The target is ribosomal RNA large subunit methyltransferase H from Pseudomonadota, a bacterial enzyme that methylates ribosomal RNA. The sequence used, which may be one domain of the protein, is: MKVTICAIGRLRAGPELDLIKDYLQRFDRTGRNLGLGPAQIMELEDKKGGGPTAEAALLERAIPKGAKICAMDERGKVMTSPEFADMMGNWRDQGTSDLAFIIGGADGLSKQLRAQADTSLSFGKMVWPHMLARVMLCEQLYRAASIQSGSPYHRV

The site combines helical surfaces with an adjoining loop, and the starting design against it is a minibinder of 91 residues: MSEVVVEYEYTIEEYLNDEEPFDEEDDVGLLAKVLLLIFLHHALKGITSKEYKEALFDPEKNTVTAYVAKVTREGDRVKVELRELGSAKRR

Folding the sequences together gives this model.
Amino acid sequence: MKVTICAIGRLRAGPELDLIKDYLQRFDRTGRNLGLGPAQIMELEDKKGGGPTAEAALLERAIPKGAKICAMDERGKVMTSPEFADMMGNWRDQGTSDLAFIIGGADGLSKQLRAQADTSLSFGKMVWPHMLARVMLCEQLYRAASIQSGSPYHRV
Amino acid sequence: MSEVVVEYEYTIEEYLNDEEPFDEEDDVGLLAKVLLLIFLHHALKGITSKEYKEALFDPEKNTVTAYVAKVTREGDRVKVELRELGSAKRR
């Protein structure tokens, strides 16, 4: 099951981008024999600053056709790492070819795009800086693959 | 002067092995843990102290809260102290 992270805004070189690359590489290695991954991130920039509506058009074009869509949104479900791993495993087992995560810009996701999502996830009740949300998502992807493999990274 | 609202201290090995869950429902605690994770990348390159300024928005209260996180390394231990700088309603 291929994973595509569609995110509004470009990260500068630095520790956040380095962590994202490292976690996605670990996810790809751990997930290879589990039917999870590979994962990629697609950074999308609205040069006009048109807010969530303009950003939705960019995100929609980046989402693979027929993908399961997970919106990263403060109104979404708060999941534990095992629950998140189970969600990914269930979609893989149902024969899903593509899973897309969508991360909005500073003003969040449009109502239209949120309505298209198959599920929505939250890290908590607050709105997070979108760059930190990417780091957190990539760590959770690796952790989910580790749980599915029985890896010591996540221990019960 | 603001008070410390969150404090965590780990060995680098403990934190990387995640003996404590990252999936906290407390956003402020989770912010501190994420910033500690980001700092570990610097600490492995020899940086022993860093400050981060971040803000969280509460849409129910329409309130933005600013935080400063002081992150330090002493030997194989890392520590984050997170302080609230202030809150304001959006608008």
């Amino acid at each position: 099951m291929k994973v595509t992270i569609c995110a509004i805004g470009r990260l500068r070189a630095g520790p956040e981008l380095d962590l994202i690359k490292d976690y996605l590489q670990r996810f790809d290695r751990t997930g290879r024999n589990l039917g999870l991954g590979p994962a990629q991130i697609m950074e999308l920039e609205d040069k006009k600053g048109g807010g969530p509506t303009a950003e939705a058009a960019l995100l929609e074009r980046a989402i693979p056709k027929g993908a399961k869509i997970c919106a990263m949104d403060e109104r979404g479900k708060v999941m534990t790492s095992p629950e998140f791993a189970d969600m990914m495993g269930n979609w893989r087992d149902q024969g899903t070819s593509d899973l897309a995560f969508i991360i909005g810009g500073a003003d969040g996701l449009s109502k239209q795009l949120r309505a298209q999502a198959d599920t929505s996830l939250s890290f908590g009740k607050m709105v997070w800086p979108h760059m930190l949300a990417r780091v957190m998502l990539c760590e959770q992807l690796y952790r989910a693959a580790s749980i599915q493999s029985g890896s010591p990274y996540h221990r019960v | 002067m603001s008070e410390v609202v969150v404090e965590y201290e780990y060995t680098i090995e403990e934190y990387l092995n995640d003996e404590e869950p990252f999936d906290e429902e407390d956003d402020v605690g989770l912010l501190a843990k994420v910033l500690l994770l980001i700092f570990l990348h610097h600490a492995l390159k020899g940086i022993t102290s860093k400050e981060y300024k971040e803000a969280l928005f509460d849409p129910e209260k329409n309130t933005v809260t600013a935080y400063v996180a002081k992150v330090t390394r002493e030997g194989d231990r890392v520590k984050v102290e997170l302080r609230e700088l202030g809150s304001a309603k959006r608008r």

The binder's second helix lies against target residues P15, L19, Y23, W128 and M136, while its second strand runs beside the target loop at M126 and V127. Nothing here has been assayed, and both the structures and the effects on binding are computed predictions. Each variant is made from, and compared with, the best design so far, called the reference.

The first variant changes E to I at position 20, in a binder loop where the glutamate has no lasting contact with the target. The result is a predicted gain, and the variant becomes the reference. The backbone of I20 now hydrogen-bonds to target R143, while binder D18 gains a salt bridge with target R26 and rests against Y153. Since the new bond at position 20 uses the backbone, isoleucine probably helps by influencing the shape of the loop.

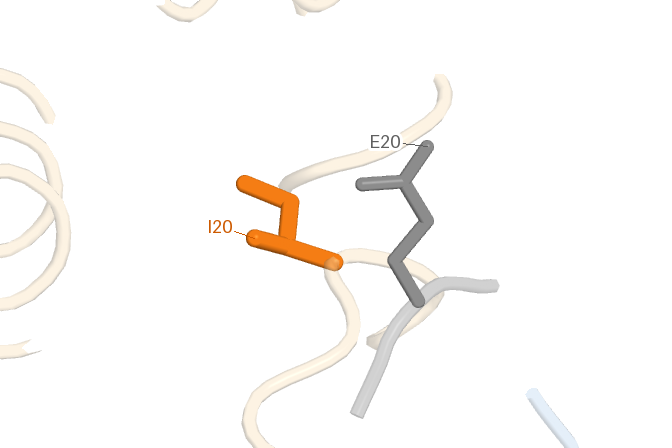
E to I at position 20, with the old binder overlaid on the new pose, the old side chain gray and the new one orange; target residues, blue in close-ups, are too distant to appear here. In every panel, a dashed line is a polar contact in that particular model; the description keeps to bonds found in a majority of the models.

The next edit is D to G at position 18 of the binder, removing the aspartate that pairs with target R26, hydrogen-bonds to Y142 and lies against Y153. It is predicted to be tolerated, with no clear benefit, so the reference stands. Glycine only grazes target R143 and Y153, but binder D23 picks up contacts with target T80 and S81, which may offset the loss.

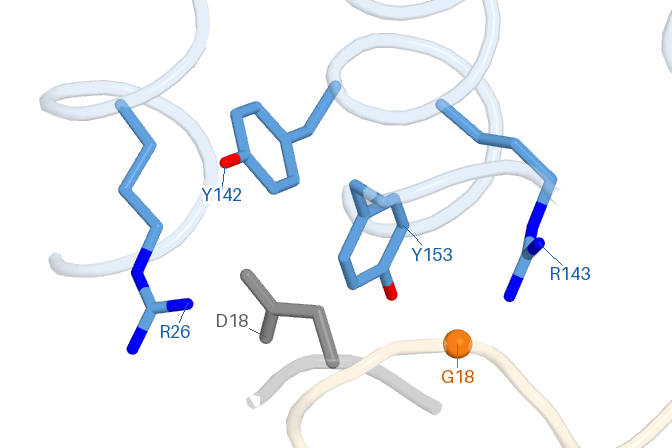
D to G at binder position 18, with target R26, Y142, R143 and Y153.

In the second helix, V to I at position 28 enlarges a side chain that just brushes target M126. The variant is level with the reference by the score, and valine stays. Isoleucine finds no consistent partner on the target, suggesting that this position is peripheral to the interface.

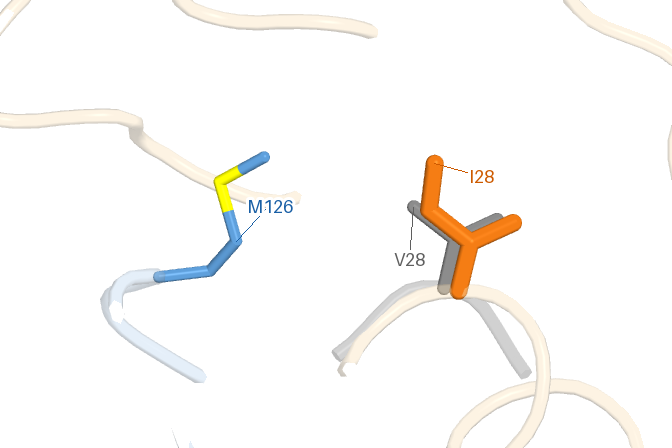
V to I at position 28, with target M126.

Farther along that helix, H to I at position 42 replaces a histidine that sits against target P15. The modelled interface improves, and the edit is carried forward. Isoleucine keeps the P15 contact, while binder D23 gains a hydrogen bond to the backbone of target S81 and binder V34 reaches target L132. Replacing the imidazole ring may let the helix settle more comfortably against the target.

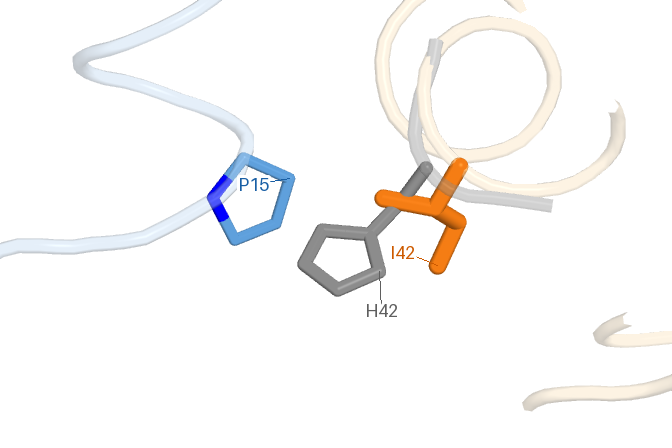
H to I at position 42, beside target P15.

In the second strand, F to Y at position 57 adds a hydroxyl to a residue that touches target V127 and shares a backbone hydrogen bond with it. Predicted binding is essentially unchanged, and the edit is not kept. Tyrosine makes the same contacts, as is reasonable when the hydrogen bond belongs to the main chain and the ring is preserved.

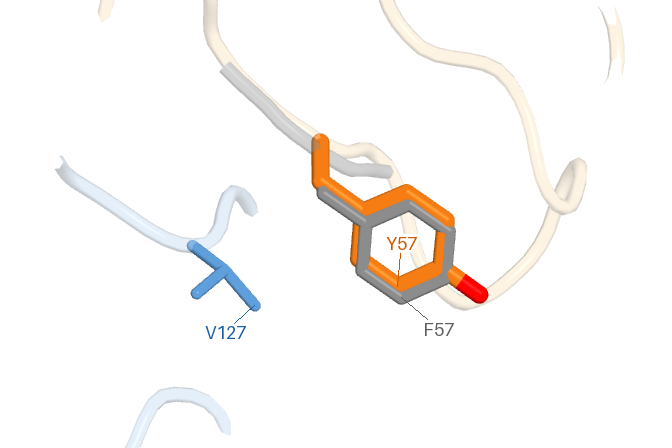
F to Y at position 57, beside target V127.

Another variant changes I to Q at position 42, putting a polar amide in place of the isoleucine that contacts target P15. It is superior by the score and becomes the reference. Glutamine still touches P15, and nearby binder residues gain contacts, I38 with target L19 and H41 with target D22. Histidine, isoleucine and glutamine all reach the proline, so their order does not simply follow hydrophobicity. The flexible, unbranched start of the glutamine side chain may leave its neighbours more room to pack.

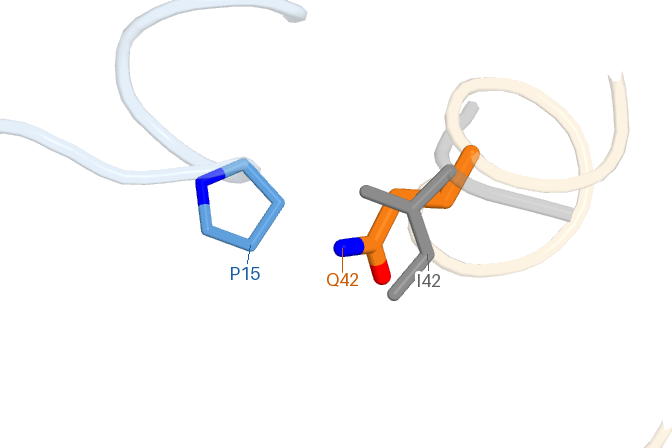
I to Q at position 42, with target P15.

The edit D to G at position 18 is now made in this reference, where the binder's aspartate packs against and hydrogen-bonds to target Y142, and its backbone bonds to R143. The outcome is a predicted loss, so aspartate remains. Glycine keeps the backbone bond but gives up Y142, and the bond from binder I20 to target R143 also disappears. One reading is that the compensation seen earlier is no longer available, because binder D23 already engages target S81. The same edit can thus have different effects in different backgrounds.

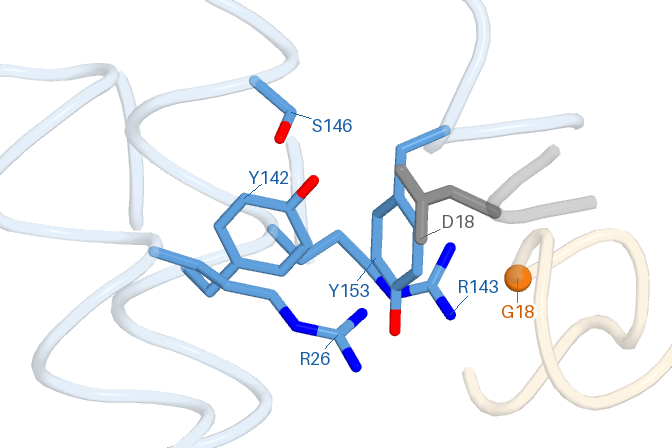
D to G at binder position 18, with target R26, Y142, R143, S146 and Y153.

The edit F to Y at position 57 also recurs, with the phenylalanine still lying on target V127 and paired with its backbone. The change is predicted to be neutral, and the reference keeps phenylalanine. Tyrosine again reproduces these contacts, and its hydroxyl appears to add nothing.

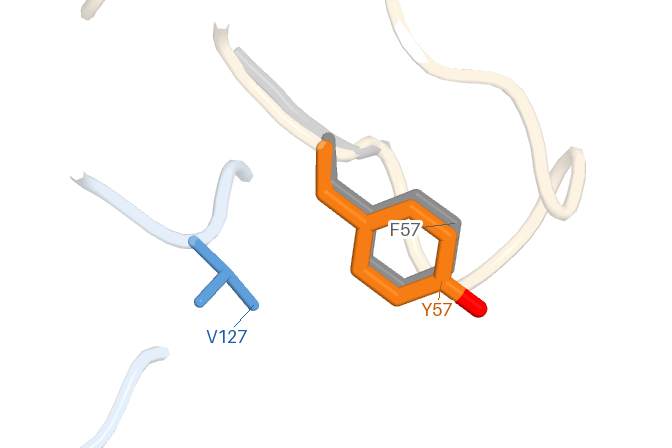
F to Y at position 57, with target V127.

In the binder loop, D to N at position 23 neutralizes an aspartate that touches target T80 and S81 and hydrogen-bonds to both the backbone and the side chain of S81. The modelled interface deteriorates, and the edit is dropped. Asparagine bonds to the side chains of target S81 and H154 but loses the backbone bond and the packing. A carboxylate accepts hydrogen bonds through both oxygens, which probably suits the serine's backbone NH and hydroxyl better than an amide does.

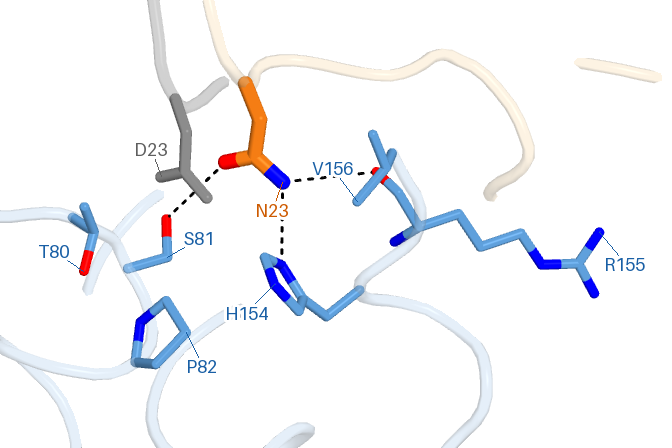
D to N at position 23, with target residues including T80, S81 and H154.

The edit D to P at position 27 replaces a helix residue that lies against target G124 and M126 and hydrogen-bonds to W128 and to the backbone of K125 and M126. It is predicted to be damaging and is not retained. Proline keeps only the packing against M126, and binder D23 loses its bonds to target S81. The likely cause is that the target loop offers NH groups here, which a proline side chain cannot satisfy.

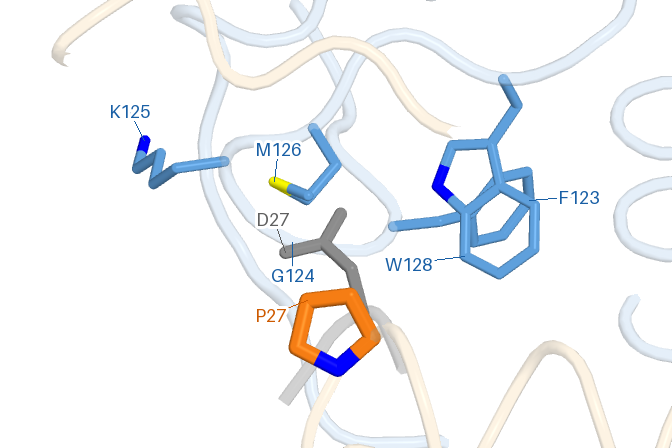
D to P at position 27, with target F123, G124, K125, M126 and W128.

In the third strand, Y to D at position 67 alters a tyrosine that makes no persistent contact with the target. The variant is far inferior by the score and is set aside. It cannot be placed reliably on the target, so contacts do not explain the result. Possibly the tyrosine supports the binder's own fold, which a small, charged residue poorly suited to strands would disturb.

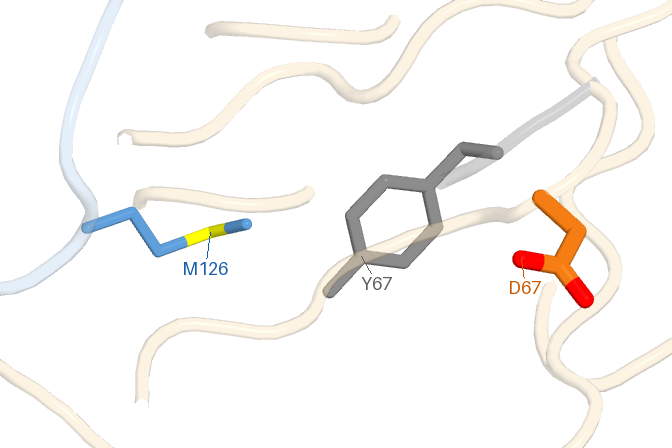
Y to D at position 67, with target M126.

With D to K at position 27, a positive side chain replaces the aspartate that bonds to target W128 and the backbone of K125 and M126. A large predicted loss follows, and the reference is unchanged. Lysine still lies against target G124 and M126 but makes none of those bonds. As with proline, binder D23 loses its bonds to target S81, and binder V34 parts from target W128. Both replacements point to a need for a hydrogen-bond acceptor, and lysine may fare worse because it brings a positive charge toward the loop's donors.

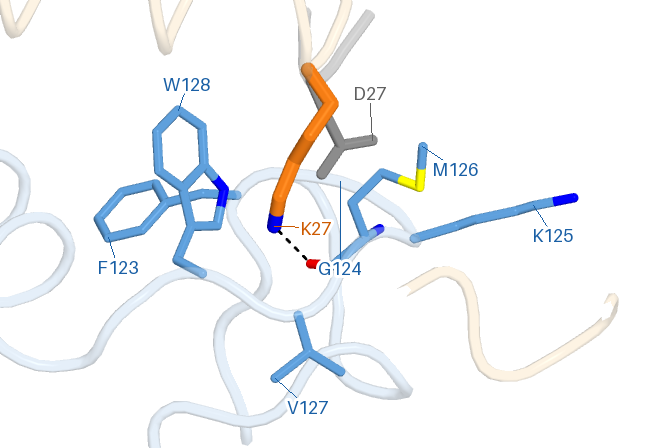
D to K at position 27, with the target loop from F123 to W128.

The edit L to F at position 56 puts an aromatic ring where leucine rests on target M126 and W128. The variant is inferior by the score, so leucine stays. Phenylalanine keeps both partners and also reaches target P129, so the contacts alone do not account for the loss. The larger, more rigid ring may fit this surface less well.

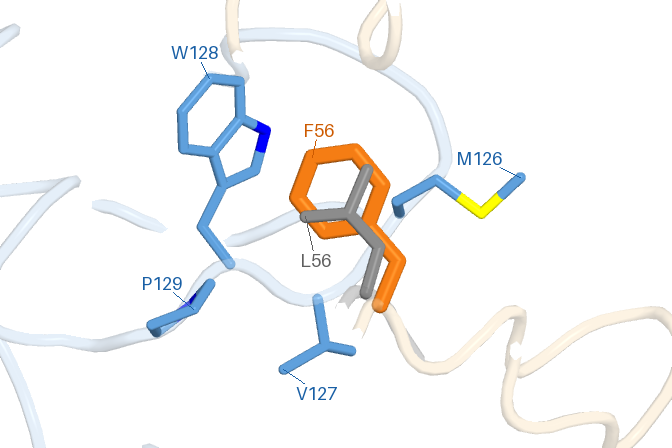
L to F at position 56, with target M126, V127, W128 and P129.

The next variant combines P to E at position 21 with L to R at position 30. The proline, in the loop, has no regular target partner, whereas the leucine, in the helix, lies against target F123, W128 and M136. Together the edits are predicted to be advantageous, and both enter the reference. Binder E21 lightly touches target R143, and R30 keeps the leucine's partners, plausibly through the hydrocarbon part of its side chain. Glutamate may add electrostatic attraction, and arginine may interact favorably with the aromatic rings, but neither edit is tested alone and neither can be given the credit.

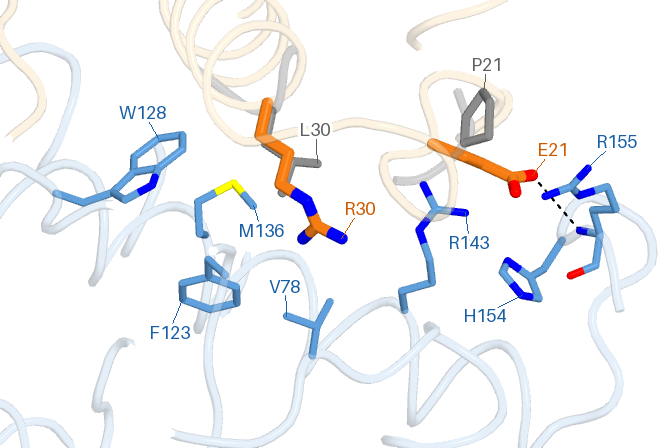
P to E at position 21 and L to R at position 30, with target residues including F123, W128, M136 and R143.

The edit L to M at position 56 offers a more flexible side chain in place of the leucine on target M126 and W128. It is predicted to be tolerated but brings no gain, and it is not adopted. Methionine keeps the same partners. Elsewhere, binder E21 forms a salt bridge with target R143 while binder D27 loses its bond to target W128, changes that may roughly cancel.

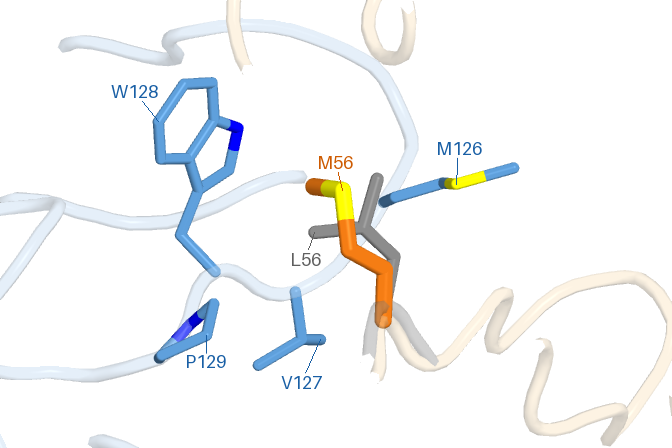
L to M at position 56, with target M126, V127, W128 and P129.

The best design overall carries E to I at position 20, P to E at position 21, L to R at position 30 and H to Q at position 42. It is far superior to the starting design by the score, and its interface is predicted with confidence. Its sequence is: MSEVVVEYEYTIEEYLNDEIEFDEEDDVGRLAKVLLLIFLHQALKGITSKEYKEALFDPEKNTVTAYVAKVTREGDRVKVELRELGSAKRR

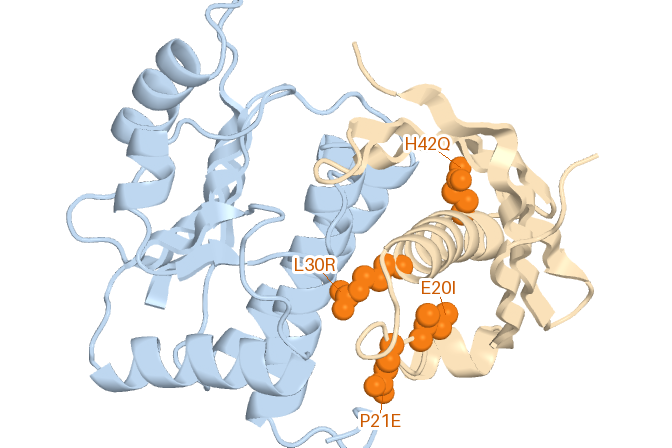
The final complex, with the target pale blue, the binder pale orange and the side chains that differ from the start shown as orange spheres.

Against this target, the predictions favor a binder with well-placed carboxylates around a largely nonpolar contact surface. Aspartate is preferred at binder position 27 for target W128 and the backbone of K125 and M126, at position 23 for target S81, and, in the later background, at position 18 near target R26 and Y142. Binder L31, V34, L35 and I38 cover target W128, L132, V135, M136 and L19, although no variant tests them. The predictions also favor isoleucine at position 20, glutamine at 42 beside target P15, and glutamate at 21 together with arginine at 30.

Along the binder's second strand, leucine or methionine suits position 56, and either phenylalanine or tyrosine at 57 preserves the backbone pairing with target V127. The edits predicted to be worth avoiding are proline or especially lysine at 27, asparagine at 23, glycine at 18 and phenylalanine at 56, along with aspartate at 67, where tyrosine appears to matter despite making no stable contact with the target.